# Designing a helical binder for a frog profilin

The target is a profilin from Neobatrachia, a large group of frogs. Profilins are small proteins best known for binding actin. The binder is a small helical protein of 92 residues, and its contacts come from two neighboring helices, helix 4 and helix 5.

Target sequence: MSWNDYINNFVDGTVCTDAVILSLSPPHGVWAGHSSGNLCSVTAQEITPLISKDRNQLFINGIVLGGVKCSVLRDLWNEDSQQCLDARTKSSDGGTTFNIHMVRTNQAIVILKGGNGIHGGQLSQKCFDTIKYLRGVGY

Starting design: MSRTAEEHLGGFEEFERDPDTDLAPYVERARRAVRRADREEAEDAFEDFVDALDLYQDREADGSSSKRLLVLNLRLLLQNLRSALEEALAAQ

Predicted structure:
Amino acid sequence: MSWNDYINNFVDGTVCTDAVILSLSPPHGVWAGHSSGNLCSVTAQEITPLISKDRNQLFINGIVLGGVKCSVLRDLWNEDSQQCLDARTKSSDGGTTFNIHMVRTNQAIVILKGGNGIHGGQLSQKCFDTIKYLRGVGY
Amino acid sequence: MSRTAEEHLGGFEEFERDPDTDLAPYVERARRAVRRADREEAEDAFEDFVDALDLYQDREADGSSSKRLLVLNLRLLLQNLRSALEEALAAQ
């Protein structure tokens, strides 16, 4: 199964509308992403704060993903059983905001963006089996 | 007779002592104050806090350090909300 196959399995247009898989290690290269979304444009500069030790700054400053500002809702990045972070996009004009679920494995970061009204738990469920598989084979 | 942000947001400290506390009355009081203030920054901070609270309550960690971490996460979001509401009320 190629990395693009995982992206195509995640993005169903309702629960998940955008996704990207990138390297956990610098320079955080993108392995695959949904071509019409913004997450595939994520940069190493945007990822660097996500993996920093100073976790409180994520809540204070937020994060940026593919040029889109997000607020951090829950940080379980350094918890062995979850290794995930939940965020929500910010709107500059009062438009709709979307939930973001980010999860790390040994070698990868997987980021999913939810559709309108989609909760972070639904995104976690969407990728759960894939994350378990990747961790089991060393990714 | 206007209330301060702390008067509108008081009581949330109960979740720091006992994460199983029913926060619905406190959330509803905060929601009314945020709606009345009608400021985007306060609305954004409130939505962040409510969404985070929902994540916390849906994924209950069984007495672990993750539960303490989630309480600390919520505390930071509550501080953001308090600051945004204070600015909104001062502008009235």
């Amino acid at each position: 199964m190629s990395w693009n196959d995982y992206i195509n399995n995640f993005v169903d247009g309702t629960v998940c509308t955008d996704a990207v898989i990138l390297s956990l290690s610098p320079p955080h290269g993108v392995w695959a992403g949904h071509s019409s979304g913004n997450l595939c444009s994520v940069t190493a500069q945007e990822i660097t704060p996500l993996i920093s030790k100073d976790r409180n700054q994520l809540f204070i400053n937020g994060i940026v993903l593919g040029g889109v500002k997000c607020s951090v809702l829950r940080d379980l990045w350094n918890e062995d059983s979850q290794q995930c972070l939940d965020a929500r996009t910010k709107s500059s004009d009062g438009g709709t905001t979307f939930n973001i679920h980010m999860v790390r494995t040994n070698q990868a970061i997987v980021i999913l963006k939810g559709g309108n009204g989609i909760h972070g738990g639904q995104l976690s469920q969407k990728c759960f089996d894939t994350i378990k598989y990747l961790r089991g084979v060393g990714y | 007779m206007s209330r301060t942000a702390e008067e509108h947001l008081g009581g949330f400290e109960e979740f720091e002592r006992d994460p199983d506390t029913d926060l619905a009355p406190y959330v509803e009081r905060a929601r009314r104050a945020v709606r009345r203030a009608d400021r985007e920054e306060a609305e954004d901070a409130f939505e962040d806090f409510v969404d985070a609270l929902d994540l916390y309550q849906d994924r209950e960690a069984d007495g672990s350090s993750s539960k303490r971490l989630l309480v600390l996460n919520l505390r930071l979001l509550l501080q953001n909300l308090r600051s945004a509401l204070e600015e909104a009320l001062a502008a009235q």

Every structure and every verdict on binding below was computed; nothing here was measured at the bench.

In the starting model, helix 4 crosses a charged part of the target. The binder's Glu47, Asp48 and Asp51 form salt bridges with the target's Arg88, while the backbones of Asp44 and Glu47 hydrogen-bond to that same arginine. Asp48 also hydrogen-bonds to the target's Ser71. Further along, the binder's Ala52 and Leu55 rest against the target's Leu73, and Leu55 extends over Arg74, Asp86, His119 and Gly120.

Helix 5 brings a greasier face. The binder's Leu69, Leu70, Leu76 and Leu77 lie along a stretch of target that includes Asn56, Phe59, Leu73 and Leu76. Among them, the side chains of Asn73 and Asn80 hydrogen-bond to the target's backbone, at Asp75 and Phe59 respectively.

Each candidate was built from the reference, meaning the best design so far. A candidate became the new reference only if it was predicted to beat the old one.

## Leu55, where helix 4 meets the strands

The first candidate carried a single edit, Leu55 to Glu, and is predicted to diminish binding severely. Leu55 had been covering the target's Leu73 and Arg74, with Asp86 and Gly120 close by. With Glu there, the model found no placement it could trust. A likely reason is that a negative charge suits neither nonpolar Leu73 nor the like-charged Asp86. The reference kept Leu55.

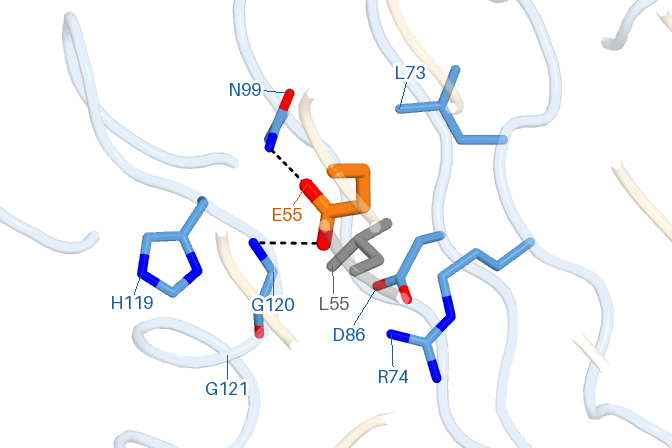
Leu55 to Glu, with the old side chain in gray, the new one in orange and target residues including Leu73, Arg74 and Asp86 in blue. Each close-up shows one of several predicted models, with close polar atoms joined by dashes; the discussion ignores those that don't recur across predictions.

The next candidate paired Leu55 to Met with Asn73 to Tyr, on helix 5. Together they are predicted to diminish binding by a large margin, again with no reliable placement. Leu55 lost its place over Leu73 and Arg74, and Asn73 lost both its contact with the target's Phe59 and its hydrogen bond to the backbone of Asp75. Tyr is much bulkier than Asn and may not fit there, but this pair cannot show which edit did the harm. The reference was unchanged.

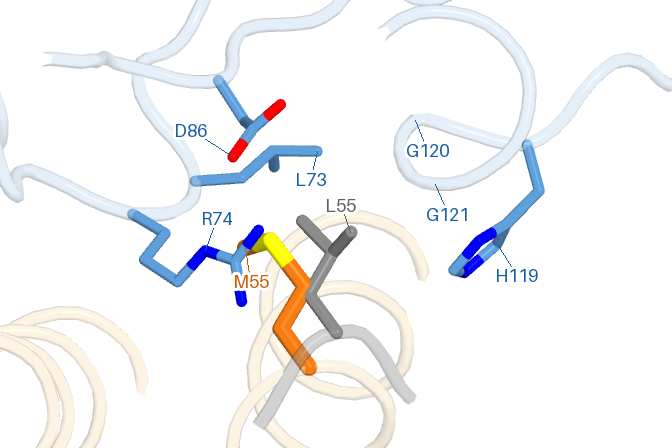
Leu55 to Met, laid onto the earlier design's pose, near the target's Leu73, Arg74 and Asp86.

## Contacts across both helices

Leu77 to Ala, on helix 5, is predicted to diminish binding greatly. Leu77 had been resting against the target's Phe59 and Leu73, both nonpolar. Ala is also nonpolar but much smaller, so it probably leaves part of that surface uncovered. The model no longer settled on a dependable pose, and Leu77 stayed.

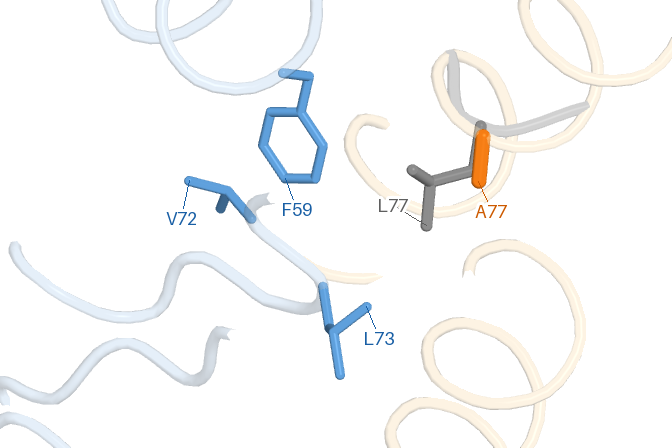
Leu77 to Ala, laid onto the earlier design's pose, beside the target's Phe59, Val72 and Leu73.

Another candidate combined Ala52 to Trp on helix 4 with Asn73 to Thr on helix 5, and it is predicted to weaken binding clearly. The binder moved to a different pose in which neither new residue held a lasting contact with the target. Ala52 had sat snugly against the target's Leu73, so the far larger Trp may have forced the helix away. Thr, shorter than Asn, could have contributed too. The pair was set aside with the cause unresolved.

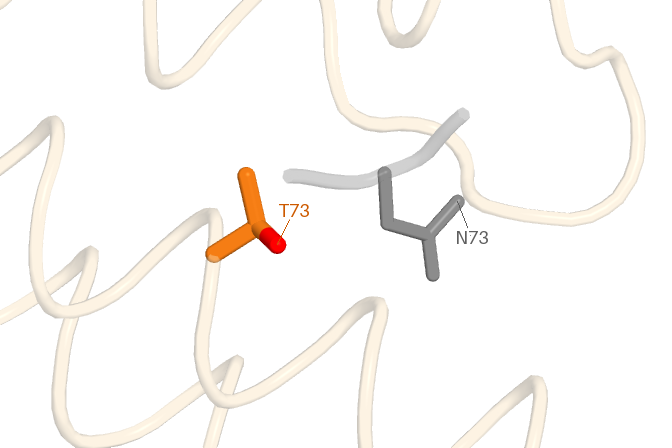
Asn73 to Thr, with the old binder laid onto the new pose and no target residue close enough to be drawn.

Glu47 to Tyr and Tyr56 to Arg, both on helix 4, were tried together, and a steep loss of binding is predicted. Glu47 had paired its negative charge with the target's Arg88, an attraction that uncharged Tyr cannot replace. That is the plainer explanation, since Tyr56 had made no lasting contact with the target. Still, the edits were never separated, and the pose was too uncertain to interpret. The reference held.

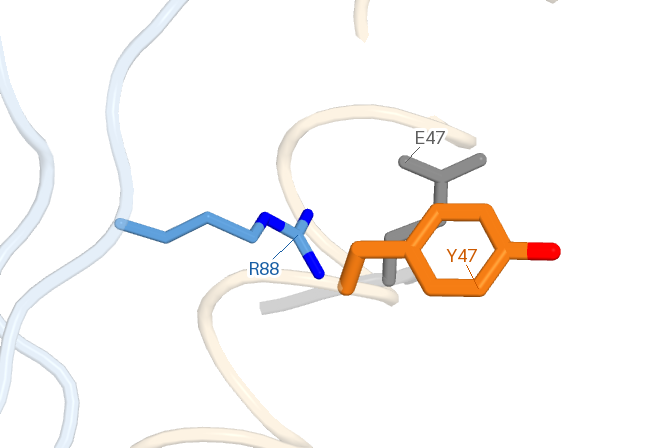
Glu47 to Tyr, laid onto the earlier design's pose, with the target's Arg88.

## The connecting loop and the face of helix 5

Asp62 to Met, in the loop between helices 4 and 5, is predicted to boost binding by a large margin. Asp62 had touched nothing consistently. Met62 rests against the target's Leu76, giving the loop a contact of its own. The gain probably reflects a nonpolar side chain meeting a nonpolar neighbor, where a charged one had little to offer. Met62 was carried into the new reference.

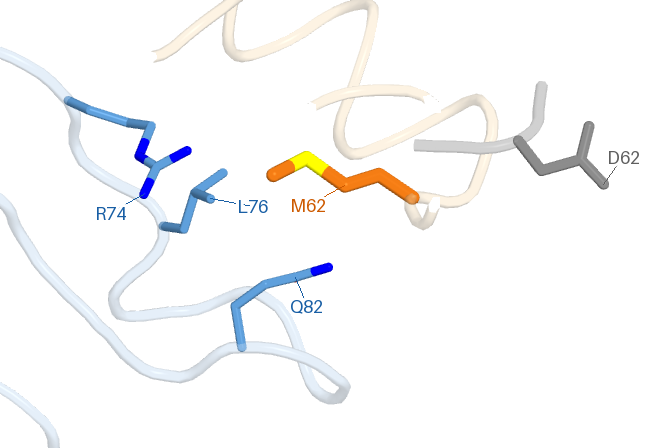
Asp62 to Met, with the old binder laid onto the new pose, near the target's Arg74, Leu76 and Gln82.

With that reference, Asn73 to Gln is predicted to leave binding about the same. Gln73 still lay against the target's Phe59 and still hydrogen-bonded to the backbone of Asp75, while also resting against Asp75 itself. Gln has the same amide group as Asn on a slightly longer chain, which probably explains why so little changed. With no advantage to keep, the reference retained Asn73.

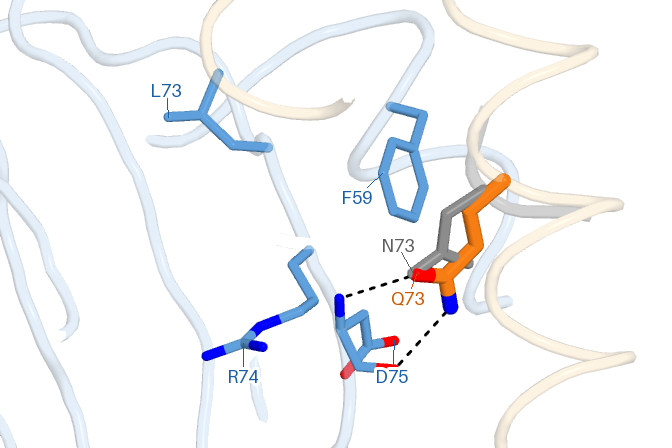
Asn73 to Gln, with the target's Phe59, Leu73, Arg74 and Asp75.

Leu76 to Ile, on the binder's helix 5, made next to no difference to predicted binding. Both side chains rested against the target's Asn56 and Phe59. They are equally nonpolar and the same size, so the swap appears to preserve what this spot needs. The reference kept Leu76.

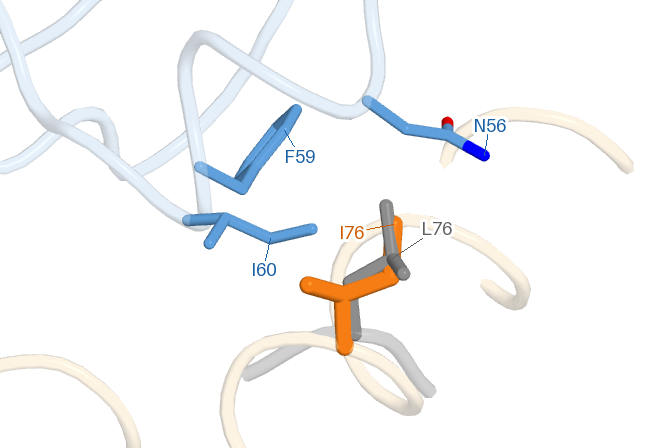
Leu76 to Ile on the binder, with the target's Asn56, Phe59 and Ile60.

## Helix 4 and its charged surroundings

Val34 to Ile, on helix 3, came together with Leu55 to Glu, and the pair is predicted to diminish binding drastically. Residue 34 had no lasting target contact before or after. Glu55 lost the contacts Leu55 had made with Leu73, Arg74 and Asp86, and the whole binder shifted. Glu55 alone had already been damaging in the starting design, so it is the likelier culprit here. Neither edit was kept.

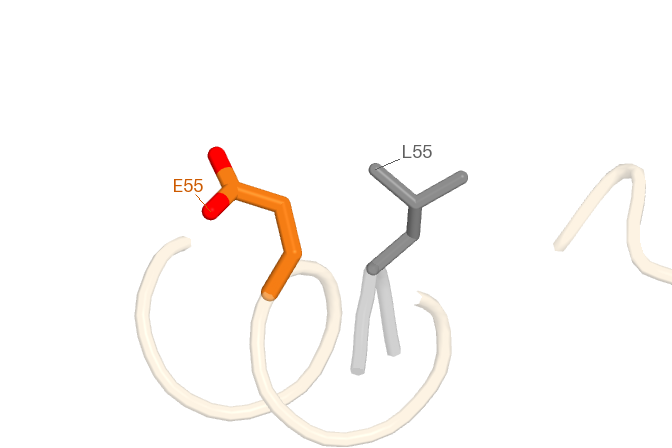
Leu55 to Glu, with the old binder laid onto the new pose and no target residue close enough to be drawn.

The following candidate joined Glu6 to Asp, on helix 1, with Asp51 to Gln, on helix 4. It is predicted to improve binding, a clear gain though not a huge one. Asp51 gave up its salt bridge with the target's Arg88, and Gln51 formed a hydrogen bond with Asn99 instead. Residue 6 touched nothing in either version.

Other contacts changed as well. Glu40 gained a hydrogen bond to the backbone of Gly94, Asp44 a salt bridge with Lys90, and Glu47 a close contact with Arg88. Polar Gln may simply suit polar Asn99, with other acids still near Arg88, but the gain belongs to the pair. Both edits entered the new reference.

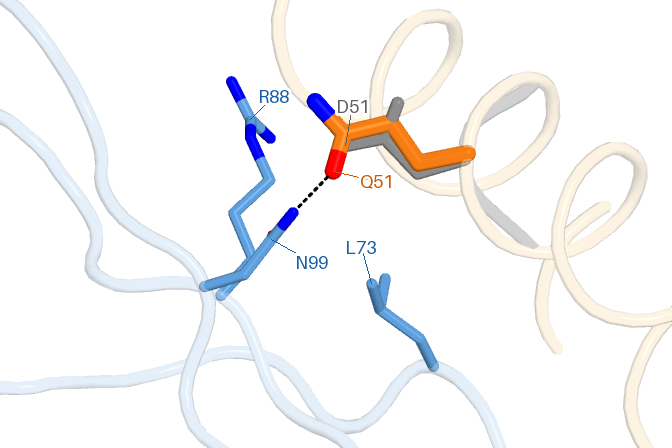
Asp51 to Gln, with the target's Leu73, Arg88 and Asn99.

Ala52 to Glu is predicted to diminish binding severely. Ala52 had rested against the target's Leu73; Glu52 made no lasting contact, and the binder took up a different pose. A longer, charged side chain is probably a poor match for nonpolar Leu73. The reference stayed with Ala52.

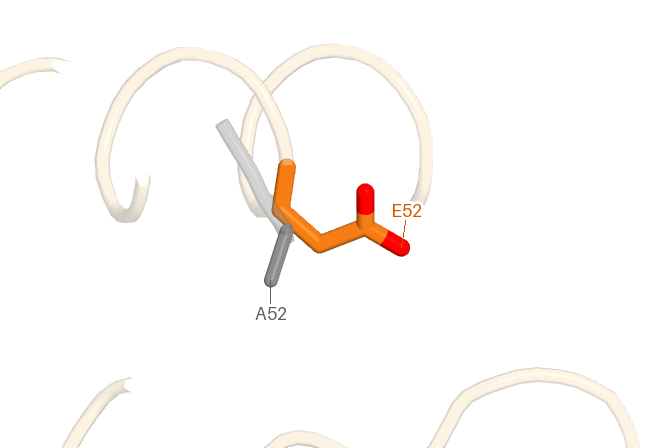
Ala52 to Glu, with the old binder laid onto the new pose and no target residue close enough to be drawn.

## Helix 5 against Phe59 and Leu73

Asn73 to Gln and Leu76 to Ile were then combined, and predicted binding held level. Gln73 kept the hydrogen bond to the backbone of Asp75, and Ile76 kept its place against the target's Asn56 and Phe59. Each edit had been neutral alone, and the conserved chemistry seems to make them neutral together. The reference did not change.

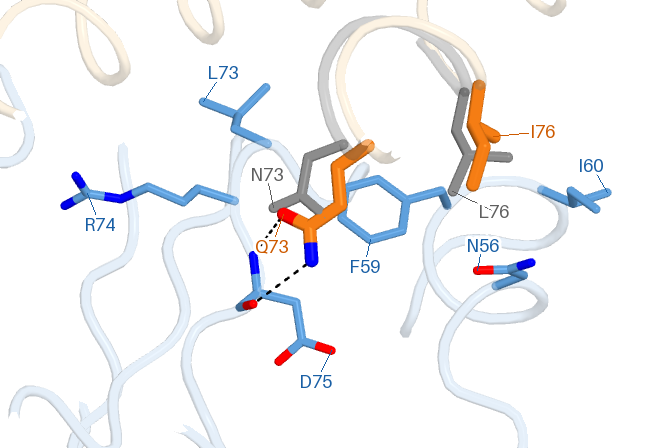
Asn73 to Gln and Leu76 to Ile on the binder, with target residues including Asn56, Phe59 and Asp75.

Back on the neighboring helix, Leu55 to Tyr is predicted to cost a great deal of binding. Tyr55 kept none of Leu55's contacts with Leu73, Arg74 and Asp86, and the binder settled elsewhere. The larger aromatic ring, with its polar hydroxyl, probably does not fit the space Leu had filled. Leu55 remained.

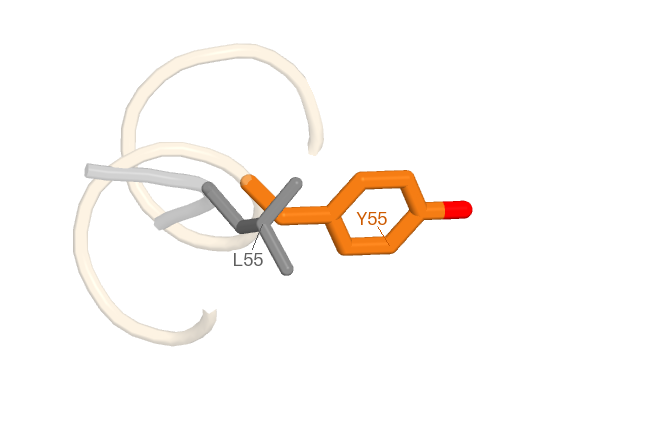
Leu55 to Tyr, with the old binder laid onto the new pose and no target residue close enough to be drawn.

Leu77 to Phe is likewise predicted to diminish binding heavily. Leu77 had covered the target's Phe59 and Leu73, yet with Phe77 the model gave no trustworthy pose. Phe is nonpolar too, so size or shape is the likelier problem. Since smaller Ala also failed here, the spot appears to be closely fitted to Leu, which the reference kept.

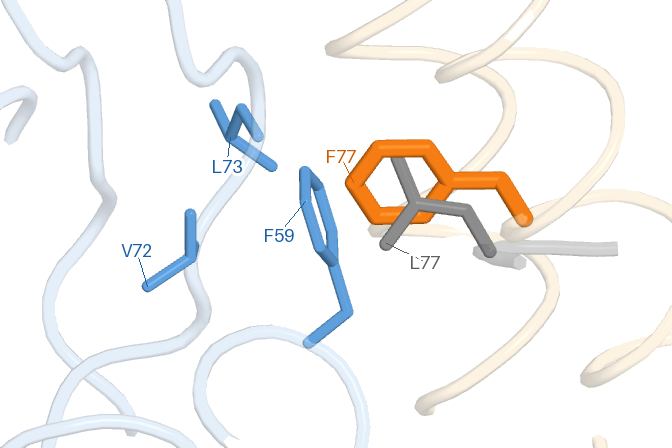
Leu77 to Phe, with the target's Phe59, Val72 and Leu73.

Lys67 to Arg was paired with Asn73 to Gln, both on helix 5, and the computed effect on binding was negligible. Residue 67 had no lasting target contact with either side chain, and Gln73 again preserved the contacts of Asn73. The binder's Asp58 picked up a salt bridge with the target's Arg74, but no overall benefit followed, and the contacts do not say why. The reference stood.

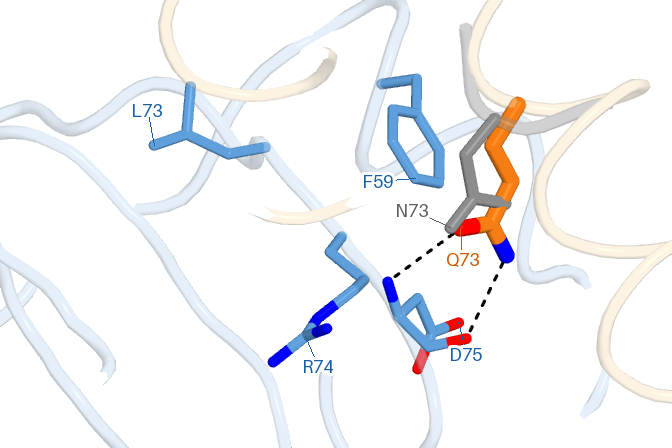
Asn73 to Gln, with the target's Phe59, Leu73, Arg74 and Asp75.

## Helix 4 from Glu40 to Leu55

Glu40 to Ala and Phe46 to Leu, introduced together, are predicted to diminish binding by a wide margin. Ala40 cannot make the side-chain hydrogen bond that Glu40 had formed with the backbone of Gly94, and the binder moved to another pose. Phe46 had no lasting target contact, so any effect it had would have been indirect. Losing one hydrogen bond may not account for so large a drop, and the contacts cannot divide the blame. Both original residues stayed.

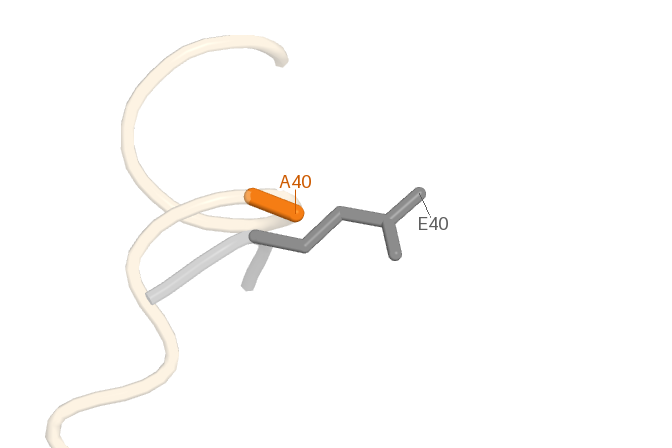
Glu40 to Ala, with the old binder laid onto the new pose and no target residue close enough to be drawn.

Leu55 to Trp is predicted to diminish binding sharply. Trp55 lost the contacts with Leu73, Arg74 and Asp86, and the pose changed. Trp is largely nonpolar but far bulkier than Leu, so crowding is a reasonable inference. The reference was left alone.

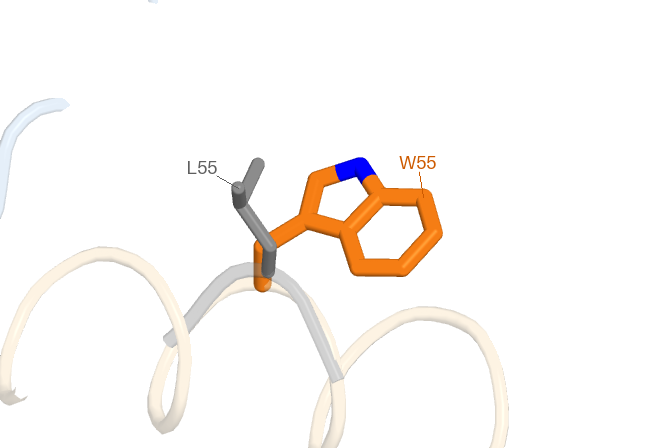
Leu55 to Trp, with the old binder laid onto the new pose and no target residue close enough to be drawn.

Leu55 to Met, now tested by itself, is also predicted to cause a major loss of binding. Met is nonpolar and close to Leu in size, yet no dependable pose emerged. Its unbranched, more flexible chain may fill the space less well, though the contacts do not explain so large an effect. The result does show that Met55 is enough to do harm in this reference, without Tyr73 beside it. Leu55 was retained.

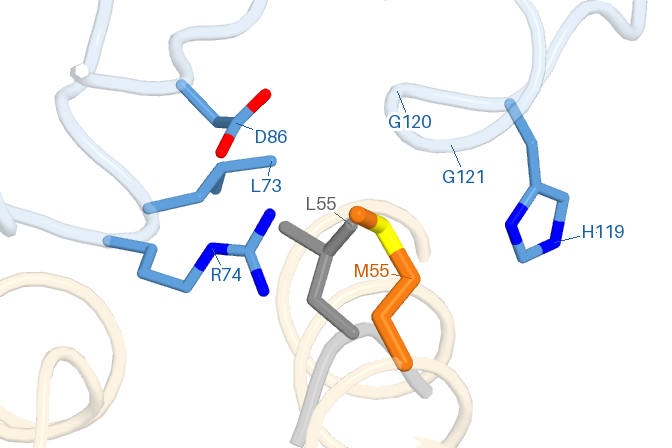
Leu55 to Met, laid onto the earlier design's pose, with target residues including Leu73, Arg74 and Asp86.

## The best design

The overall best is the reference carrying Asp62 to Met, Glu6 to Asp and Asp51 to Gln. It is predicted to bind far more strongly than the starting design, through a confidently modeled interface.

Best design: MSRTADEHLGGFEEFERDPDTDLAPYVERARRAVRRADREEAEDAFEDFVQALDLYQDREAMGSSSKRLLVLNLRLLLQNLRSALEEALAAQ

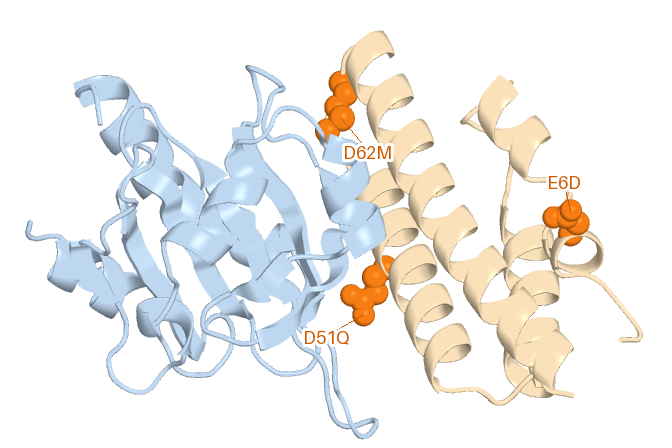
The whole final complex, with the target in pale blue, the binder in pale orange and the side chains that differ from the start as orange spheres.

## What this target wants from a binder

The predictions favor a closely fitted nonpolar core flanked by well-placed polar and acidic groups. At the center is the binder's Leu55, over the target's Leu73, Arg74 and Asp86. Glu, Met, Tyr and Trp all fared far worse there, so being nonpolar is not enough. Leu77, against Phe59 and Leu73, looks similarly strict: both smaller Ala and larger Phe were predicted to fail.

Other positions allow more freedom. At binder position 76, Leu and Ile appear interchangeable against Asn56 and Phe59. At position 73, Asn and Gln both supply a side-chain hydrogen bond to the backbone of Asp75. Tyr and Thr appeared there only in losing pairs, so their own effects remain open.

Position 52 favors small Ala beside the target's Leu73. Glu was harmful there by itself, while Trp did poorly only in combination. In the connecting loop, a nonpolar side chain such as Met62 is favored over Asp for reaching the target's Leu76.

Around Arg88 and Lys90, acidic residues such as Asp44, Glu47 and Asp48 suit the target's positive charge. Not every position there must be acidic: Gln51, facing Asn99, came with a predicted gain, though alongside Asp6. Keeping Glu47 and Glu40 is the cautious choice, since replacing either was predicted to be costly, but only in pairs that leave the cause unsettled.

The main things to avoid are charge or extra bulk against Leu73, and any resizing of Leu77. Where an edit is wanted, the safer course is one that preserves the existing contact, or that gives an idle residue a suitable partner.